# Fitting a nanobody to a FeoA-like domain

The target is a bacterial ferrous iron transporter FeoA-like domain-containing protein, and the site poses a problem of mixed chemistry. Nonpolar side chains from helix, strand and loop lie beside several carboxylates. A binder has to cover the nonpolar surface while compensating any charged group that it cuts off from water.

Target sequence: MLFWPVCVGSSHFRIFNKKEFMIPFATQKLMSLWNLKEKEIAIICGLSENIPDRYRRRLRELGFHVDEKVLCVKRTFAGGPRLYRIGNCVYSLERDIADAIEVRKEIL

Starting nanobody (VHH) sequence: EVQLVESGGGLVQTGDSLRLSCAASGSSIRFQIMAWFRQAPGKQRELVARVTADGSAKYADFAKVRFTISRDTAKQTVYLQMSSLRPEDTAVYYCAVKKFSTTYWGQGTQVTVSS

Computed backbone of the complex, before any changes:
Amino acid sequence: MLFWPVCVGSSHFRIFNKKEFMIPFATQKLMSLWNLKEKEIAIICGLSENIPDRYRRRLRELGFHVDEKVLCVKRTFAGGPRLYRIGNCVYSLERDIADAIEVRKEIL
Amino acid sequence: EVQLVESGGGLVQTGDSLRLSCAASGSSIRFQIMAWFRQAPGKQRELVARVTADGSAKYADFAKVRFTISRDTAKQTVYLQMSSLRPEDTAVYYCAVKKFSTTYWGQGTQVTVSS
């Protein structure tokens, strides 16, 4: 029997601020890390199911865990590797790898 | 956001061969599952073949012998080589990619096989 993985609905997080600010339905925008704009911050949601194990293990060693913050430090114009910060470390990721990392971003 | 454009469809005769192409843009397909689906008039869309990042391919029973899925990551393209075509293969053929929990579809290419 041939199976196509069915899309599981994306999680949406509603962040409620105690300071009585009205937060207009703050939804999570899901995207690949590659599409994160320079100087933007996002939260790691996970890694593609199809990334080879060696890349998956390496990314986890570098700190690309679910719920970690990631900052896009620098984007090149030629589509070459982009720089991302996790904690105190900056890493250079090729497009193929950054496209395999899912992140979420708050919609203002 | 990934965009998929199918090409290579057309009118052919029973027994002919045809190669469909699917060009991907807006995202790398290297580490993604790519697939071909088809939909005949009045029928549900059905999976024809899929290929995973490691090059492993799986086929529907009707496609096992006659169709081959492949990819060229450098060209961001996935192919469906169809041979020994039959009137029953008449359908719109769609390329698909699963990226995380979302499936992206192309607009489809018509394949018509005459007797």

All structures and outcomes here are computed predictions, with no affinity measured. Numbering is sequential along each chain and follows no antibody scheme. Substitutions are always in the binder, and each trial is compared with the template, the best design so far.

## Trial 1: Phe31Ile and Ile33Lys

In CDR1, Phe31 lies against target Ile51, Pro52, Tyr55, Asp96, Ile97 and Ala100, and its backbone hydrogen-bonds to target Ser48. Binder Ile33 touches target Asn50. After Phe31Ile and Ile33Lys, the binder is predicted to show a large loss in affinity relative to the template.

The variant cannot be placed reliably and is dropped. Losing a well-surrounded ring is a plausible cause, though the new charge may also contribute.

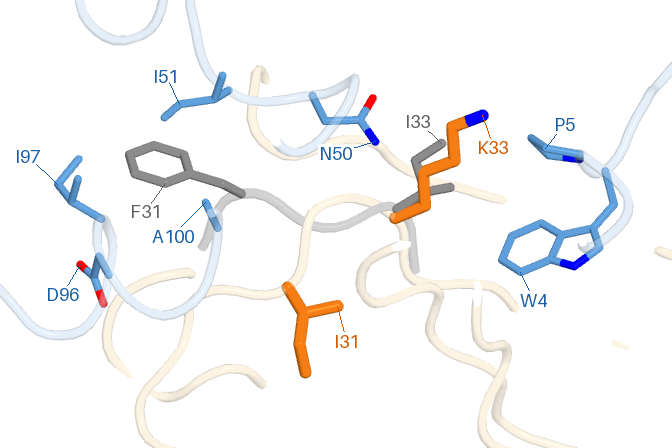
Phe31Ile and Ile33Lys are laid onto the template's pose near target Asn50, Ile51, Asp96, Ile97 and Ala100, with old side chains gray, new ones orange and target residues blue. In every panel, a dashed line is a polar contact in that particular model; the text counts only contacts that most of the models share.

## Trial 2: Lys98Met

Lys98, in CDR3, makes no lasting contact with the target. For this binder, Lys98Met is predicted to hinder binding.

Methionine finds no steady partner either, so the contacts do not explain the loss. Lysine stays.

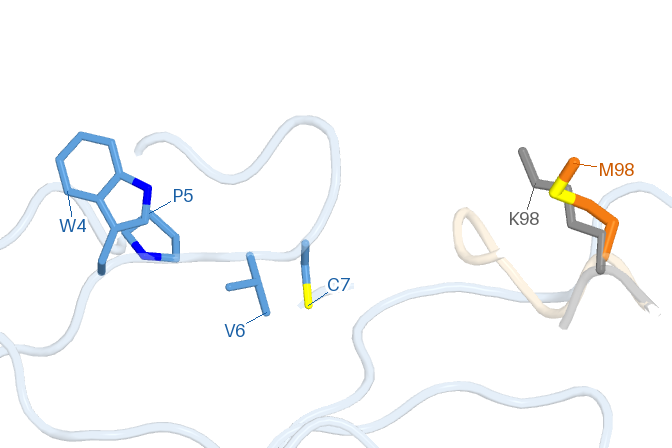
Lys98Met is shown with target Trp4, Pro5, Val6 and Cys7.

## Trial 3: Phe100Tyr

Phe100, in CDR3, rests against target Ser32, Ser48, Ala100, Ile101 and Glu102. Consider Phe100Tyr, which adds a hydroxyl to the ring. Relative to the template, the computed affinity is lowered.

The binding geometry becomes uncertain, and phenylalanine is kept. The site may lack either room or a hydrogen-bond partner for the hydroxyl.

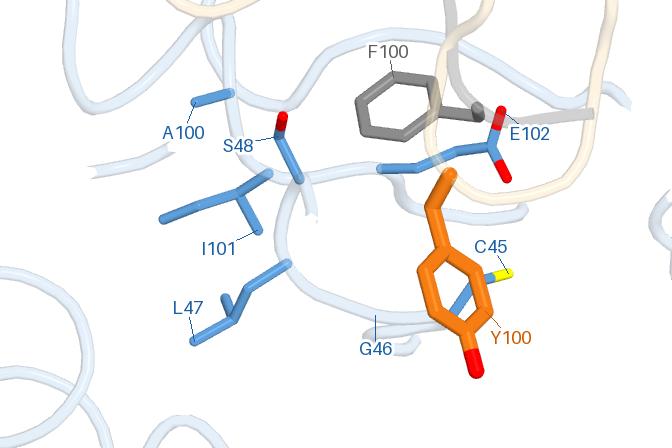
Phe100Tyr is shown with target Leu47, Ser48, Ala100, Ile101 and Glu102.

## Trial 4: Phe100Met

A flexible thioether chain replaces the same ring beside target Ala100, Ile101 and Glu102. From what the model says, Phe100Met likely diminishes binding greatly.

No dependable pose emerges, and the template stands. Nonpolar character alone seems insufficient here, which suggests that the flat, rigid shape of phenylalanine matters.

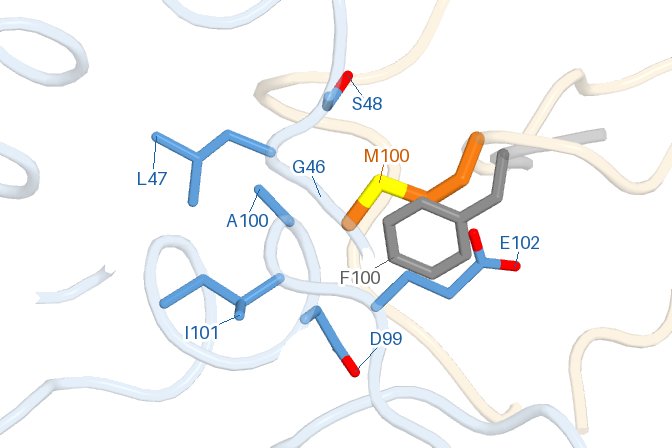
Phe100Met is shown with target Leu47, Ser48, Ala100, Ile101 and Glu102.

## Trial 5: Tyr59Pro

Tyr59, in CDR2, has no steady partner on the target. After Tyr59Pro, the binder is expected to show roughly the same affinity as the template.

Proline likewise makes no lasting contact, which may be why so drastic a change passes unnoticed. It is not carried forward.

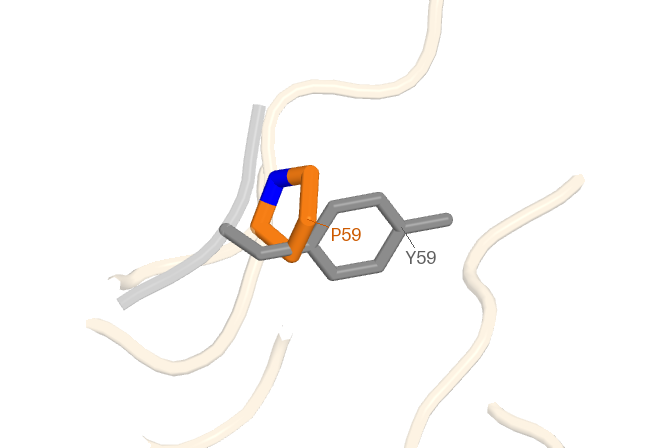
Tyr59Pro is shown with the old binder laid onto the new pose and no target residue near enough to draw.

## Trial 6: Ser28Thr

Ser28, in CDR1, touches target Asp96 and Asp99, hydrogen-bonding to the first and, through its backbone, to the second. For this binder, Ser28Thr is predicted to help binding greatly.

Thr28 sits against target Arg95 and Asp96, keeps the backbone bond and now directs its side-chain hydrogen bond to target Asp99. Binder Ser27 also gains a bond to that aspartate. The added methyl group probably supplies packing while steadying the hydroxyl's orientation. This variant becomes the template.

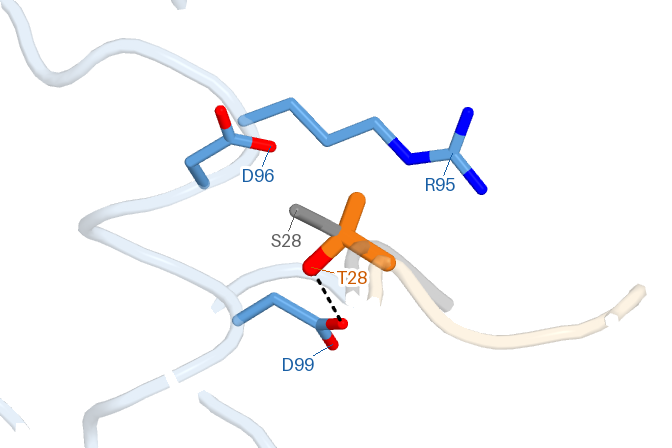
Ser28Thr is shown with target Arg95, Asp96 and Asp99.

## Trial 7: Lys98Arg and Phe100Tyr

In CDR3, Lys98 has no steady contact, while Phe100 covers target Ser32, Ser48 and Ala100 through Glu102. Consider Lys98Arg together with Phe100Tyr. Relative to the template, the predicted affinity is sharply lowered.

The complex cannot be modelled with confidence, and neither substitution is kept. Tyrosine is already unfavorable alone in trial 3, but arginine's share cannot be separated out.

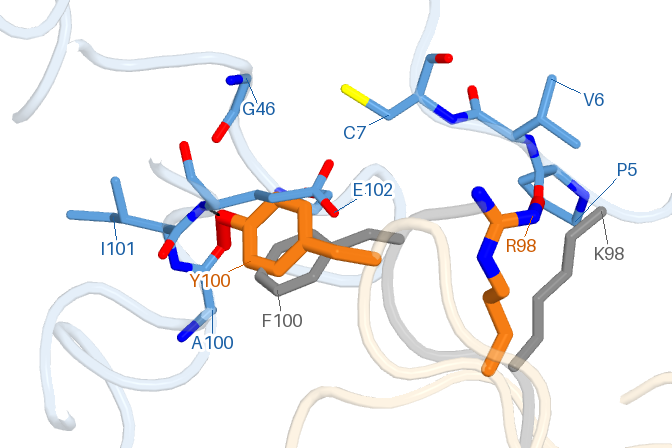
Phe100Tyr and Lys98Arg are shown with target Pro5, Val6, Cys7, Ser48, Ala100, Ile101 and Glu102.

## Trial 8: Arg30Glu and Lys98Arg

Arg30, in CDR1, forms salt bridges with target Glu94 and Asp96 and a hydrogen bond with target Tyr55. Binder Lys98 still lacks a steady partner. From what the model says, combining Arg30Glu with Lys98Arg likely weakens binding by a wide margin.

The variant has no trustworthy pose and is set aside. A glutamate facing two carboxylates would plausibly be repelled, although this pair does not isolate that effect.

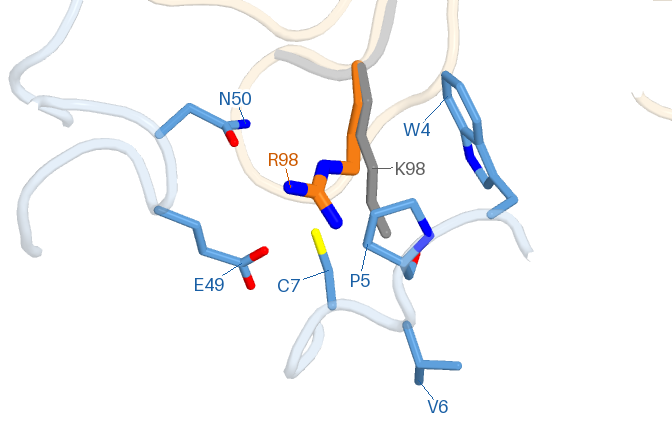
Lys98Arg is shown with the variant laid onto the template's pose, near target Trp4 through Cys7, Glu49 and Asn50.

## Trial 9: Gln32Phe

Gln32, in CDR1, only grazes target Ser48, Asn50, Asp99 and Ala100. After Gln32Phe, the binder is predicted to gain affinity over the template.

The ring settles against target Ser48, Asp99 and Ala100, probably covering surface that glutamine leaves loosely filled. Binder Arg30 also comes near the like-charged target Arg54, apparently at a tolerable cost. Phe32 joins Thr28 in the template.

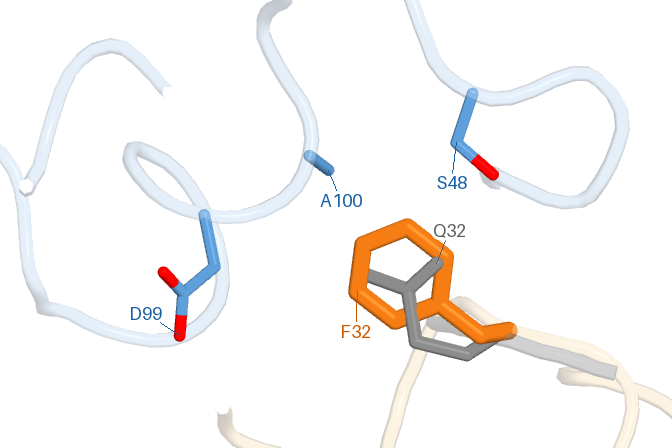
Gln32Phe is shown with target Ser48, Asp99 and Ala100.

## Trial 10: Phe32His

A smaller, polar ring replaces the phenyl group lying on target Ser48, Asp99 and Ala100. For this binder, Phe32His is computed to be about neutral for binding.

His32 hydrogen-bonds to the backbone of target Asp99, and its own backbone bonds to target Asn50. These polar contacts seem to make up for the lost packing. The template keeps Phe32.

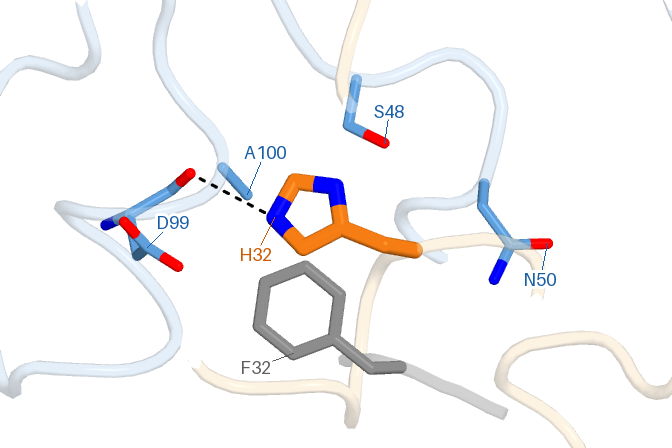
Phe32His is shown with target Ser48, Asn50, Asp99 and Ala100.

## Trial 11: Phe100Arg

Binder Phe100 touches target Glu102 as well as the uncharged Ser32, Ser48, Ala100 and Ile101. Consider Phe100Arg, which puts a positive charge there. The modelled affinity falls far below the template's.

No reliable pose supports a salt bridge to the glutamate, and the substitution is discarded. As with tyrosine and methionine, the likely problem is a poor match to a surface that suits a plain phenyl ring.

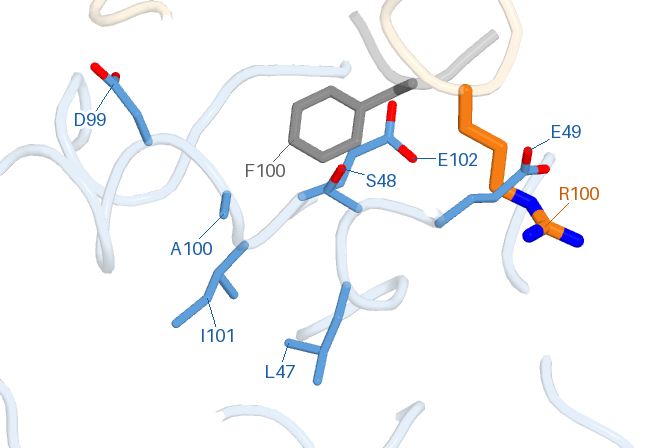
Phe100Arg is laid onto the template's pose near target Ser48, Glu49, Asp99, Ala100, Ile101 and Glu102.

## Trial 12: Phe32Tyr

This substitution adds a hydroxyl to the CDR1 ring that meets target Ser48, Asp99 and Ala100. From what the model says, Phe32Tyr likely diminishes binding.

Tyr32 still lies on target Ser48 and Asp99 and bonds to the latter's backbone, while binder Thr28 gains packing against that aspartate. The ring's contact with target Ala100 is lost, however. Accommodating the hydroxyl may cost more than its hydrogen bond returns, and Phe32 stays.

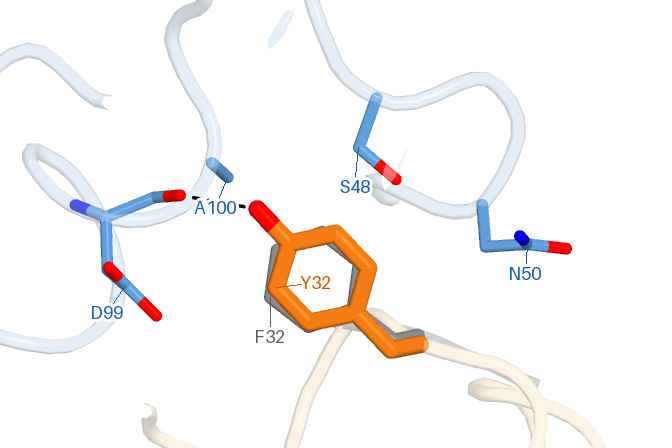
Phe32Tyr is shown with target Ser48, Asn50, Asp99 and Ala100.

## Trial 13: Ser27Ile

In the current template, Ser27 of CDR1 only brushes target Arg95 and Asp99. After Ser27Ile, the binder is expected to show a large loss in affinity.

Isoleucine touches the same residues just as lightly, and the salt bridge from binder Lys99 to target Asp99 disappears. A bulky nonpolar group may disturb this charged neighborhood while adding no useful packing. The template is unchanged.

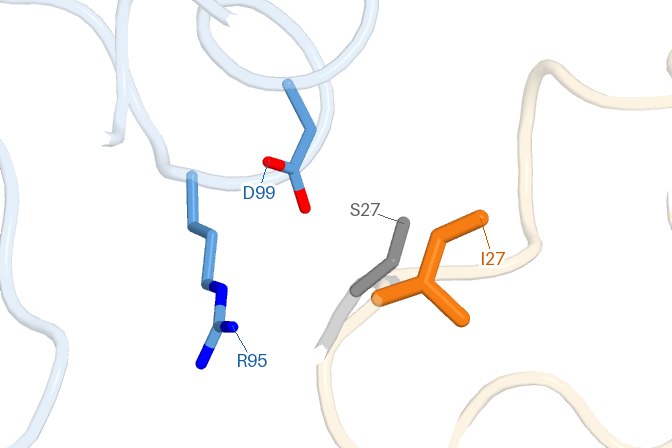
Ser27Ile is shown with target Arg95 and Asp99.

## Trial 14: Ser27Thr and Ile33Ala

Binder Ser27 skims target Arg95 and Asp99, and binder Ile33 leans on target Asn50. For this binder, Ser27Thr with Ile33Ala is predicted to help binding.

Thr27 hydrogen-bonds to target Asp99, and binder Thr28 now presses against that residue too. Ala33 scarcely reaches target Asn50. A closer fit around the aspartate is a reasonable explanation, but neither substitution is tested alone. Both enter the template.

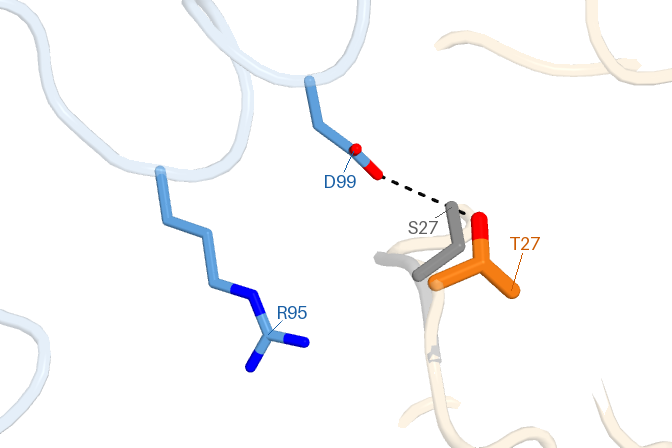
Ser27Thr is shown with target Arg95 and Asp99.

## Trial 15: Thr27Asp

Binder Thr27 holds a hydrogen bond to target Asp99. Consider Thr27Asp. Relative to the template, the computed affinity is greatly lowered.

Asp27 bonds to target Asn35 but sits near the negative charge of target Asp99, and the pose shifts. Binder Gly26, Thr28 and Ala53 gain hydrogen bonds to target Arg95, Asp96 and Asn50, respectively. Meanwhile, binder Thr28 loses its packing against target Asp99, and binder Arg30 lets go of target Tyr55 and Glu94. Repulsion probably drives this rearrangement, and Thr27 is retained.

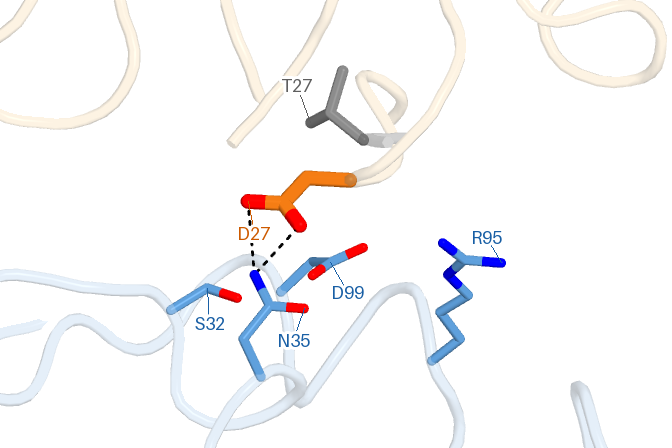
Thr27Asp is shown with the old binder laid onto the new pose, near target Ser32, Asn35, Arg95 and Asp99.

## Trial 16: Arg30Gln

Binder Arg30 pairs with target Glu94 and Asp96 and hydrogen-bonds to target Tyr55. According to the model, Arg30Gln likely weakens binding.

Glutamine keeps only the packing against target Asp96, and binder Thr27 loses its bond to target Asp99. This single substitution suggests that arginine's charge and reach both suit the acidic patch. Arg30 stays.

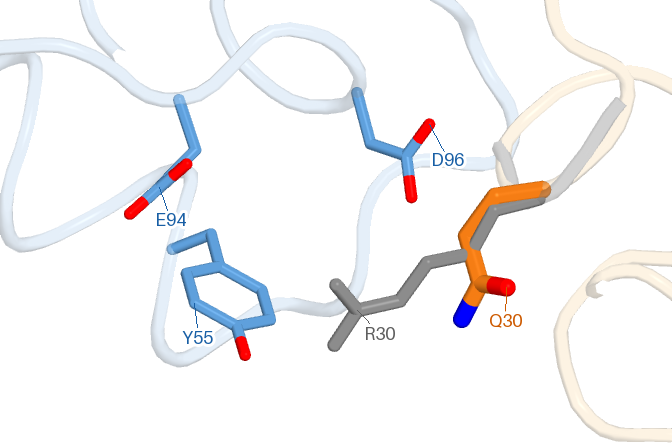
Arg30Gln is shown with target Tyr55, Glu94 and Asp96.

## Trial 17: Phe31Gln

Binder Phe31 nestles among target Ile51, Pro52, Tyr55, Asp96, Ile97 and Ala100. After Phe31Gln, the binder is predicted to show a steep loss in affinity relative to the template.

The variant cannot be positioned with confidence and is dropped. A polar amide is probably a poor replacement for a ring in such nonpolar surroundings.

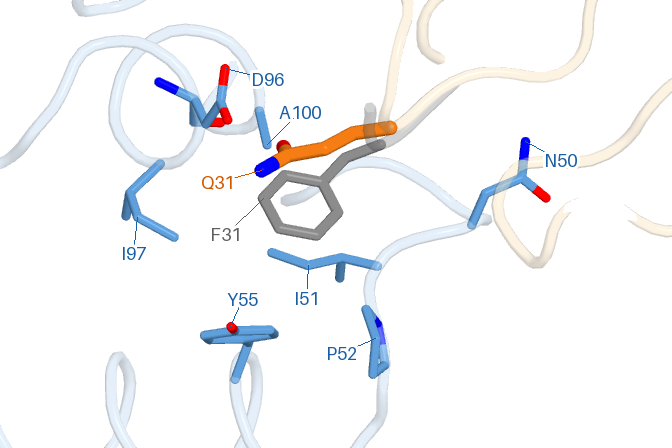
Phe31Gln is shown with target Ile51, Pro52, Tyr55, Asp96, Ile97 and Ala100.

## Trial 18: Phe32Tyr

With Thr27 and Ala33 in the template, binder Phe32 still rests on target Ser48, Asp99 and Ala100. For this binder, Phe32Tyr is predicted to hinder binding.

Tyrosine again trades contact with target Ala100 for a bond to the backbone of target Asp99. This time, binder Arg30 also loses its salt bridge to target Glu94. The same result on two templates suggests a local misfit, and Phe32 is kept.

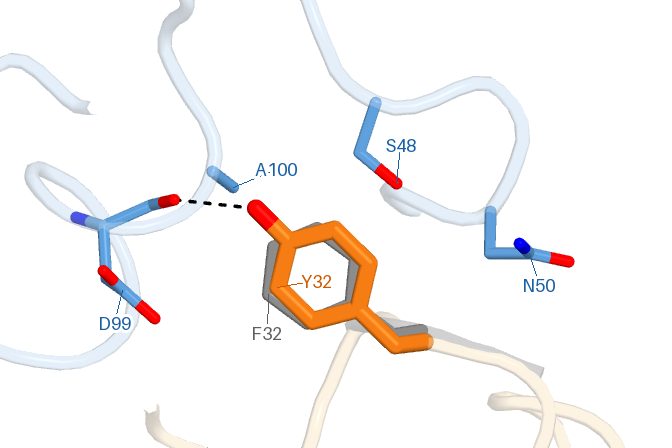
Phe32Tyr is shown beside target Ser48, Asn50, Asp99 and Ala100.

## The design with Ser27Thr, Ser28Thr, Gln32Phe and Ile33Ala

The best design overall comes from trial 14 and carries these four CDR1 substitutions. It is predicted to bind far better than the starting nanobody, and its interface is modelled with confidence.

Final sequence: EVQLVESGGGLVQTGDSLRLSCAASGTTIRFFAMAWFRQAPGKQRELVARVTADGSAKYADFAKVRFTISRDTAKQTVYLQMSSLRPEDTAVYYCAVKKFSTTYWGQGTQVTVSS

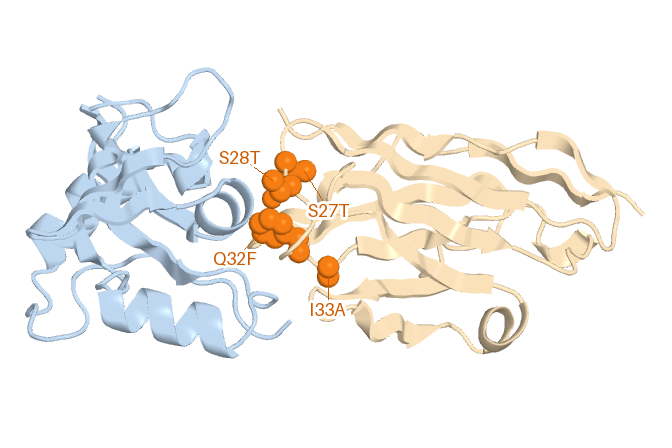
The whole final complex is shown with the target pale blue, the binder pale orange and the side chains that differ from the start as orange spheres.

## What this target wants from a binder

The predictions favor phenylalanine at binder positions 31 and 100. The first fills the largely nonpolar patch around target Ile51, Pro52, Tyr55 and Ile97, and the second lies along target Ala100 through Glu102. At binder position 32, phenylalanine adds packing, and histidine does about as well with hydrogen bonds.

For the target's carboxylates, the predictions favor small hydroxyl donors and positive charges. Binder Thr27, Thr28 and Lys99 engage target Asp99, while binder Arg30 bridges to target Glu94 and Asp96. Thr28 has support on its own, whereas Thr27 and Ala33 are supported only as a pair.

The predictions disfavor glutamine at binder positions 30 and 31, tyrosine at 32, isoleucine or aspartate at 27, and tyrosine, methionine or arginine at 100. They also disfavor methionine at 98, for no reason visible in the contacts. Added hydrogen bonds do not reliably raise predicted affinity when they come at the expense of ring packing or salt bridges.